The target was pyrophosphatase: MSEIEDGVAAVSDIYARRFEIERDSGWYLAKLTEELGELTAADLKCAGKGRPNGKSAENLKRALADEAADLFAHLLLFCRDREIDLQEAVRDKWLSYLSAAEQAD

The starting nanobody, numbered sequentially along its chain: EVQLVESGGGVVQPGGSLRLSCAASGFFIGLSPLYWYRQAAGIERELIASITNSGRTYYVDSVKGRFTISRDNSENTMYLQMNSLRAEDTGLYYCAAPKFKPRGLVDEDYNYWGQGTLVTVSS

Folding the sequences together gives this model.
């Protein structure tokens, strides 16, 4: 997980330098909204609610996976910008339920 | 889908002014740098002005002091105000924005492009 977080941050730095993108705190938040919209559009095409436009079912699934990767990457960037340890937050909020449930007897 | 649509080109006399518009759809221009390119006959497209997502601007020397790039994020539209036009400003003007998809960067065109709007400066 930390390898992916560091890699995503490095890619984002390359993009920002190449295209002179200024990434303030609002930018990271707004990118999540934009990428969620793209994911929604890709999912509708896979569900047959959009025209495939000459694309195979495999290509539509790859596009969906790409949009999911984009959204996840931007969530990691948002968390990094806000100094949130996402893995620890998920462990504490979600996975701790498993530990509590296992110990309840 | 990303689309960029230029408008505002036309025929003007030397010393005249024009304002070009670039209406964007499919993305929020407030999150992206934006570019104006110019293509004169027989020459490759050249970058003439750019604006960052925070509003910082760049101009090539040949247009500095005469052209002003700006944007209106609420209208999702970029502008190029062109003053003191000269015959050498004649050409096809394009707006552009960078593609942010990682797969689209490798050995491919790195920008979305508009269709272009023609500016002719003649007496």
């Amino acid at each position: 997980m930390s390898e992916i977080e560091d890699g995503v941050a490095a890619v984002s730095d390359i993009y920002a330098r190449r295209f002179e993108i200024e990434r303030d705190s609002g930018w990271y938040l707004a990118k999540l909204t934009e990428e969620l919209g793209e994911l929604t559009a890709a999912d509708l095409k896979c569900a047959g609610k959009g025209r495939p436009n000459g694309k195979s079912a495999e290509n539509l699934k790859r596009a969906l996976a790409d949009e999911a990767a984009d959204l996840f990457a931007h969530l990691l960037l948002f968390c990094r910008d806000r100094e949130i340890d996402l893995q620890e937050a998920v462990r504490d909020k979600w996975l701790s339920y498993l530990s509590a449930a296992e110990q309840a007897d | 889908e990303v689309q960029l649509v230029e408008s505002g080109g036309g025929v003007v006399q030397p010393g005249g002014s024009l304002r070009l518009s670039c209406a964007a759809s499919g993305f929020f221009i407030g999150l992206s740098p934006l570019y104006w390119y110019r293509q004169a006959a027989g020459i490759e497209r050249e970058l003439i002005a750019s604006i960052t997502n925070s509003g910082r601007t760049y101009y090539v020397d040949s247009v500095k002091g005469r052209f002003t790039i700006s944007r209106d994020n609420s209208e999702n539209t970029m502008y190029l105000q062109m003053n003191s036009l000269r015959a050498e400003d004649t050409g096809l003007y394009y707006c552009a924005a960078p593609k942010f998809k990682p797969r689209g960067l490798v050995d491919e065109d790195y920008n979305y492009w508009g269709q272009g709007t023609l500016v002719t400066v003649s007496s």

All structures and changes in binding were predicted computationally, and none was confirmed by measurement.

The first candidate, T52Y+N53K+P102V, was predicted to weaken the interface greatly, so the starting design remained the template. Binder N53, in CDR2, had hydrogen-bonded to the backbone of target E22, with T52 grazing that loop and P102 resting against target Y15. The variant could not be placed reliably. Larger side chains may have crowded the loop, but no single mutation could be blamed.

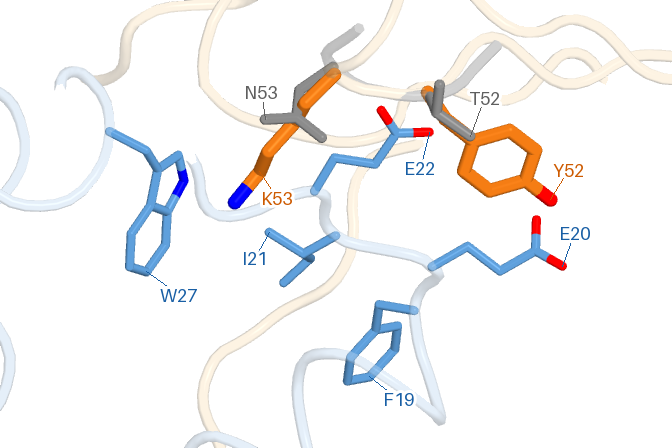
N53K and T52Y laid onto the earlier pose near target E20, I21 and E22, with old side chains gray, new ones orange and target residues blue. Here and below, any dashes link polar atoms that lie close in one sampled model; the description keeps to bonds found in a majority of the models.

The predicted affinity conferred by P98A+R103S+E108D trailed that of the template. In CDR3, P98 had lain against target F19 and R103 had formed a salt bridge with target D66, while E108 had no steady partner. Losing either interaction might have mattered, although no dependable pose emerged to show it.

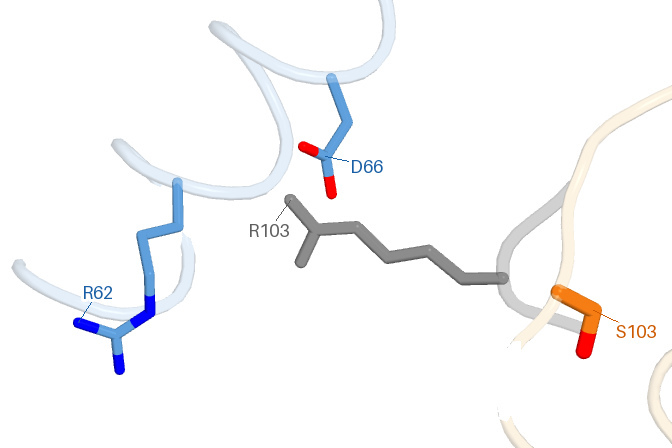
R103S beside target R62 and D66.

In silico, the G26A variant was about on par with the template, which was kept. This CDR1 position stayed peripheral, brushing target E34 instead of E38. New contacts at the binder's N-terminus may have offset those lost by F28 and L31.

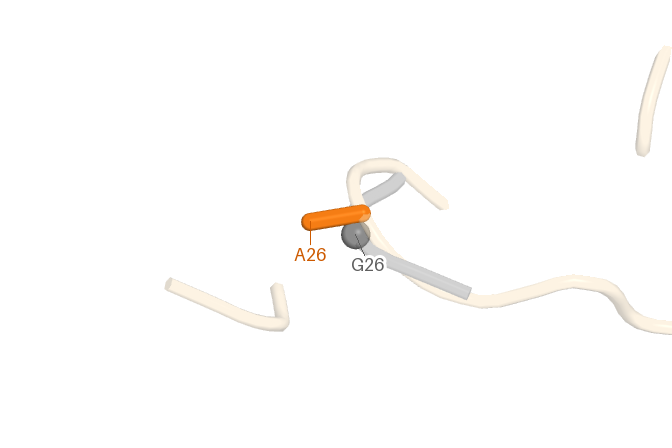
G26A, with the old binder laid onto the new pose and no target residue close enough to draw.

As a result of F27W+N53D+R56M, much predicted affinity was lost. The pose became uncertain, but charge offered a plausible explanation: methionine could not keep binder R56's salt bridge to target E22, and D53 put a carboxylate beside that same glutamate. Binder F27 had only skimmed target E34.

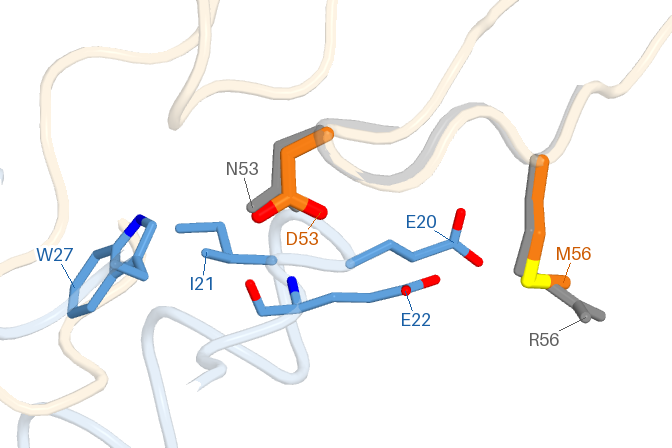
N53D and R56M laid onto the earlier pose, near target E20, I21 and E22.

With P98L, computed affinity improved, and this candidate became the template. Leucine met target F19 just as proline had, and its longer hydrophobic side chain may have fitted the ring better. Contacts also changed elsewhere: binder E1, V2 and T52 engaged the target, while F28 let go of target E34 and R56 of target E22.

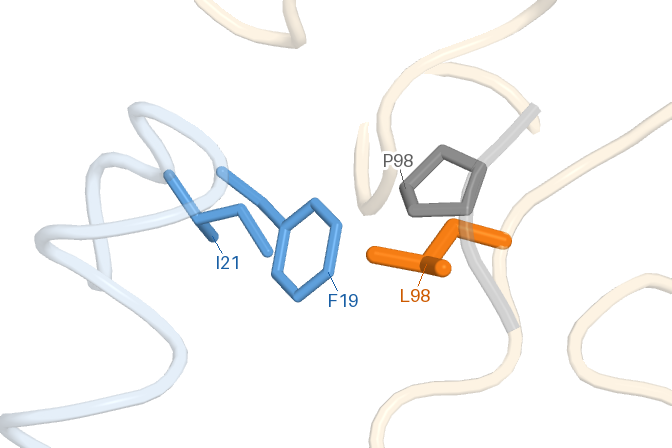
P98L beside target F19 and I21.

Modelling indicated that Y58N+F100I+K101G weakened the interface. Binder F100 had nestled among target S12, Y15, I21, W27 and H74, whereas isoleucine here reached only Y15 and W27. Glycine gave up K101's salt bridges to target E35, E67 and D70, and position 58 had no steady contact either way. The three effects could not be separated in this candidate.

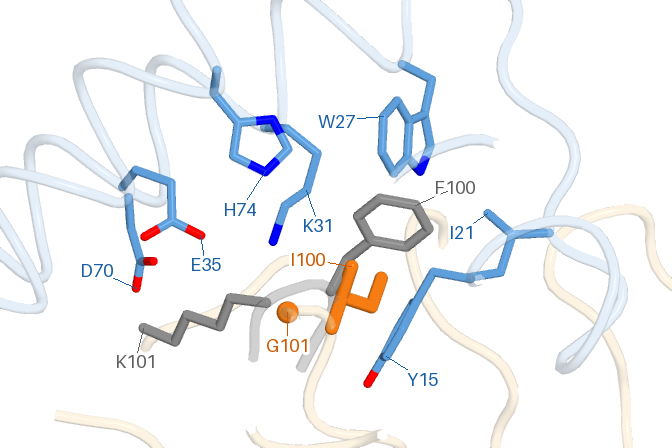
F100I and K101G among target Y15, I21, W27, E35 and D70.

The affinity expected from F100P fell far below the template's, and no reliable binding mode was found. Proline probably could not fill the largely hydrophobic pocket around target Y15, I21 and W27. It also restricts the backbone and lacks an amide hydrogen, which may have distorted CDR3.

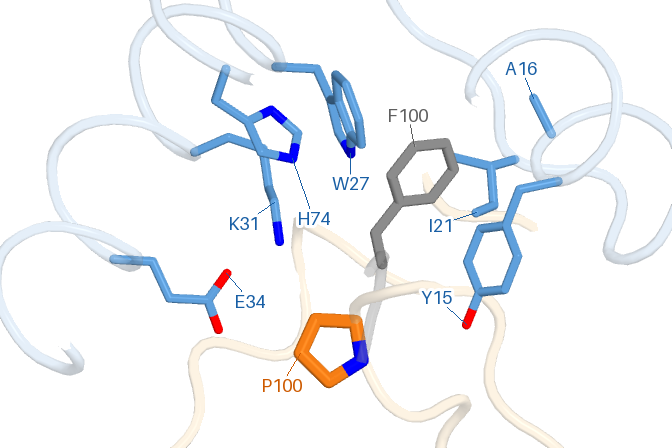
F100P with target Y15, I21, W27 and H74.

In silico, K101G alone roughly matched the template and was not carried forward. The salt bridges to target E35, E67 and D70 disappeared, but the backbone hydrogen bond to Y15 survived. Those ion pairs apparently added little net benefit, perhaps because charged groups must shed water to pair.

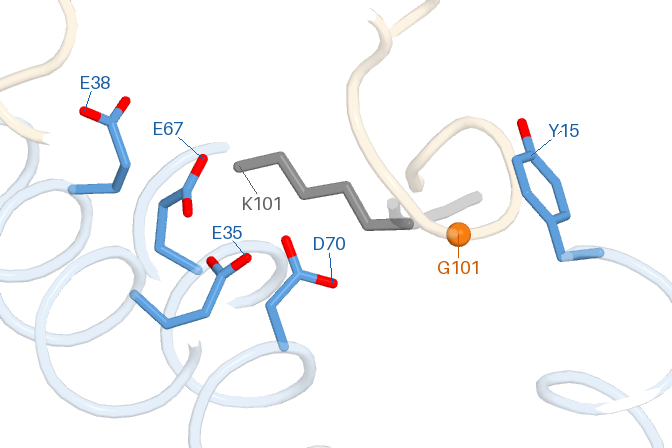
K101G near target Y15, E35, E67 and D70.

As a result of P102L, predicted affinity was lost. Leucine made fuller contact with target V11 and Y15 than proline had, so local packing did not explain the decline. Proline may have helped shape CDR3, and binder E1, V2 and F27 also lost contacts.

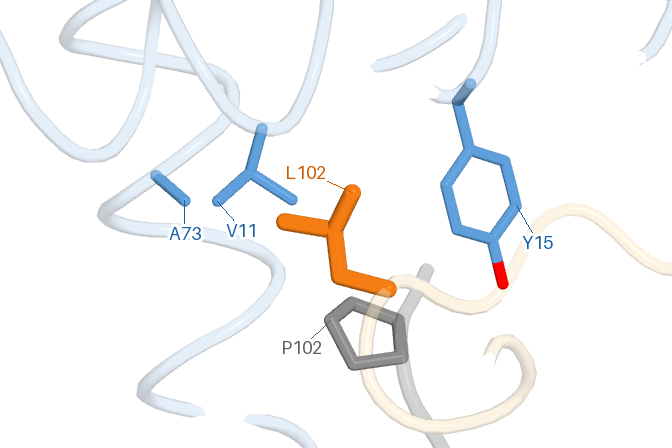
P102L beside target V11, Y15 and A73.

With K101N, computed affinity was roughly retained, and the template stood. The pose shifted, bringing binder F28 and L31 against target E34. Like glycine, asparagine lost the salt bridges but kept the backbone bond to target Y15, again suggesting that the lysine side chain was dispensable.

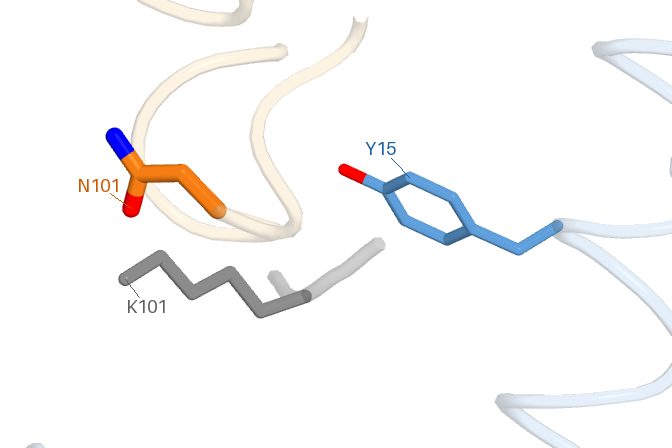
K101N beside target Y15, with the old binder laid onto the new pose.

Modelling indicated that Y58R+G104A+Y112R strengthened the interface, and all three mutations joined P98L in the template. Binder R58 formed a salt bridge with target E20, where tyrosine had found no steady partner, and A104 settled against target F19. R112 replaced tyrosine's hydrogen bond and packing at target E34 with salt bridges to E34 and E38. Each change suited its surroundings chemically, though none could be credited alone.

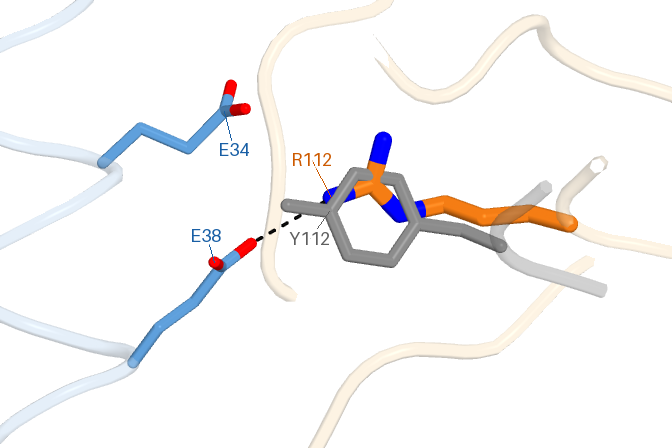
Y112R with target E34 and E38.

The predicted affinity conferred by L31I+Y35F+N53Y trailed the new template's by a wide margin, and the pose was unresolved. Binder L31 had fitted against target W27, A30 and K31, where a β-branched isoleucine might sit poorly, while Y35 had only grazed target F19. Tyrosine at 53 may have been too bulky for asparagine's place beside target I21 and E22.

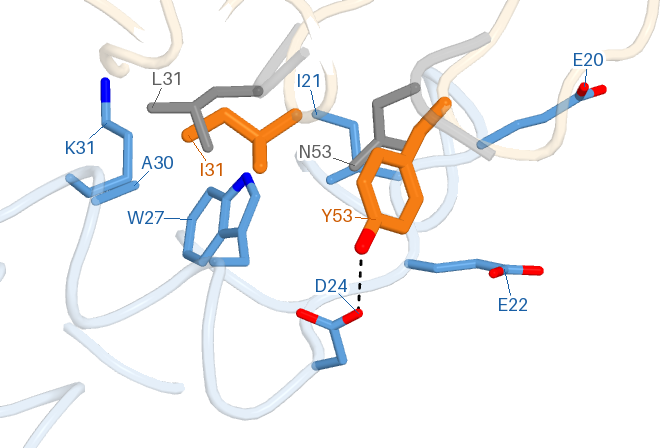
L31I and N53Y near target I21, E22, W27, A30 and K31.

In silico, the affinity of L98P+A104G+R112Y, which restored three starting residues, declined relative to the template. Proline still touched target F19, but G104 lost its contact with that ring, and Y112 offered nothing steady in place of the salt bridges to target E34 and E38.

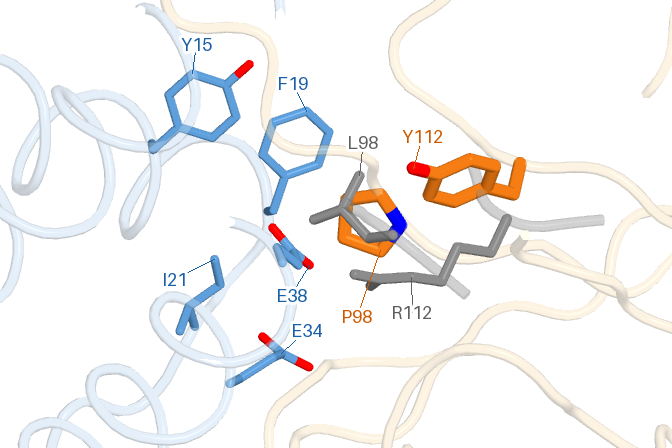
L98P and R112Y with target F19, E34 and E38.

As a result of N53H alone, a great deal of predicted affinity was lost. Histidine hydrogen-bonded to target D24, abandoning asparagine's bond to the E22 backbone and its fit against I21 and E22. Every candidate that replaced N53 had fared far worse, and this one showed that a change there could suffice, probably because the small amide matched the loop closely.

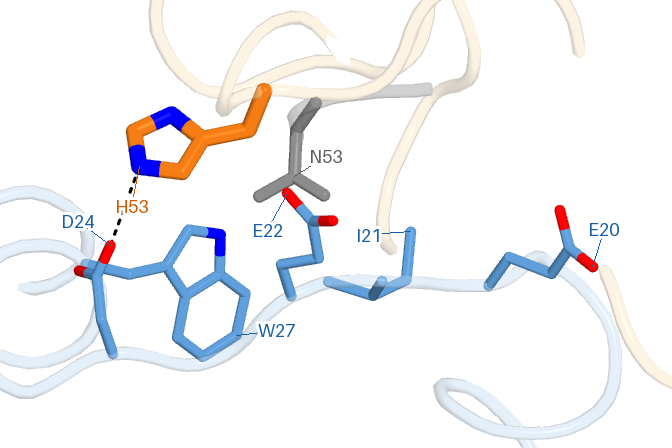
N53H beside target I21, E22 and D24.

With L98P alone, computed affinity was about the same, and the template kept leucine. Both residues touched target F19, although binder R112 lost its bridge to target E34 in the variant. Leucine's earlier advantage thus seemed to depend on context, and the triple reversion's decline probably involved position 104, 112 or both.

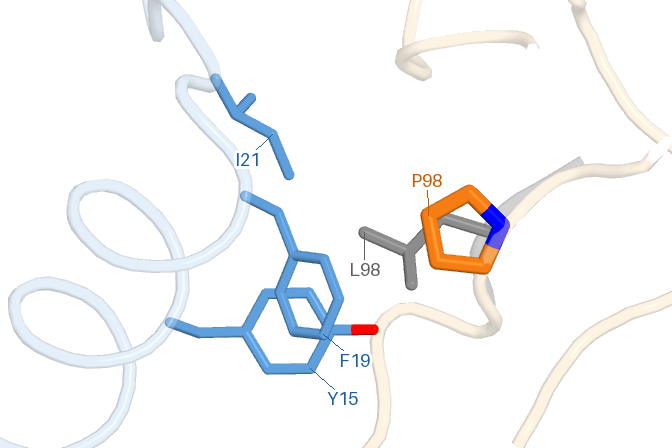
L98P near target Y15, F19 and I21.

Modelling indicated that F100I strengthened the interface, and it was adopted. Isoleucine kept the backbone bond to target Y15 and the contacts with Y15, I21 and W27, while shedding those with the more polar S12, K31 and H74. Binder F28 also regained its backbone bond to target E34. A compact aliphatic group may have suited the pocket's hydrophobic core. The same mutation had appeared in a poorer candidate alongside Y58N+K101G on an earlier template, so its benefit may depend on the surrounding sequence.

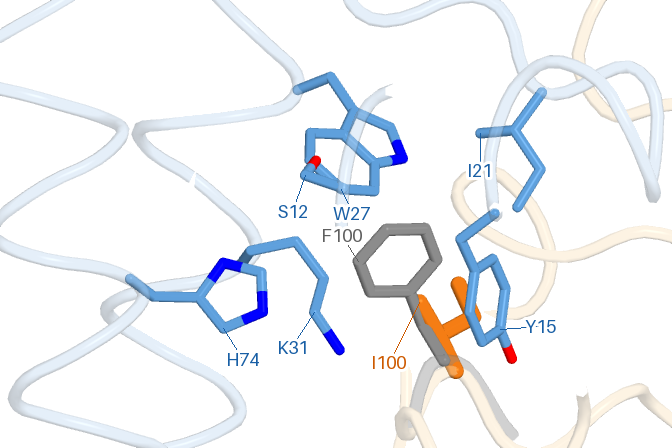
F100I among target S12, Y15, I21, W27, K31 and H74.

The best design carried Y58R+P98L+F100I+G104A+Y112R and was predicted to bind far better than the start, with a confidently modelled interface: EVQLVESGGGVVQPGGSLRLSCAASGFFIGLSPLYWYRQAAGIERELIASITNSGRTRYVDSVKGRFTISRDNSENTMYLQMNSLRAEDTGLYYCAALKIKPRALVDEDYNRWGQGTLVTVSS

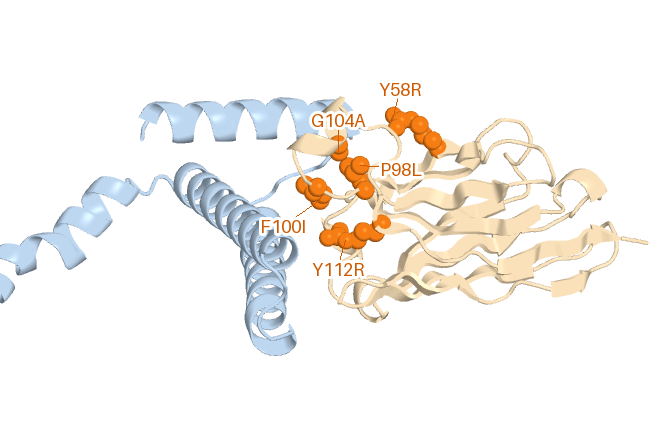
The whole final complex, with the target pale blue, the binder pale orange and side chains that differ from the start as orange spheres.

Taken together, the predictions favored a binder that covered the target's hydrophobic patch at Y15, F19, I21 and W27 with nonpolar side chains: isoleucine at 100, alanine at 104, leucine at 31 and, less strictly, leucine at 98. Backbone hydrogen bonds from binder residues 99 to 101 held target Y15, while the charge at 101 appeared optional. Around that patch, the favored design kept asparagine at 53 against the target E22 backbone and met acidic residues with arginines, at 56 and 58 for target E20 and at 112 for target E38, although no arginine was tested alone. The changes to avoid were replacing binder N53, putting proline at 100 and, less severely, exchanging P102 for leucine.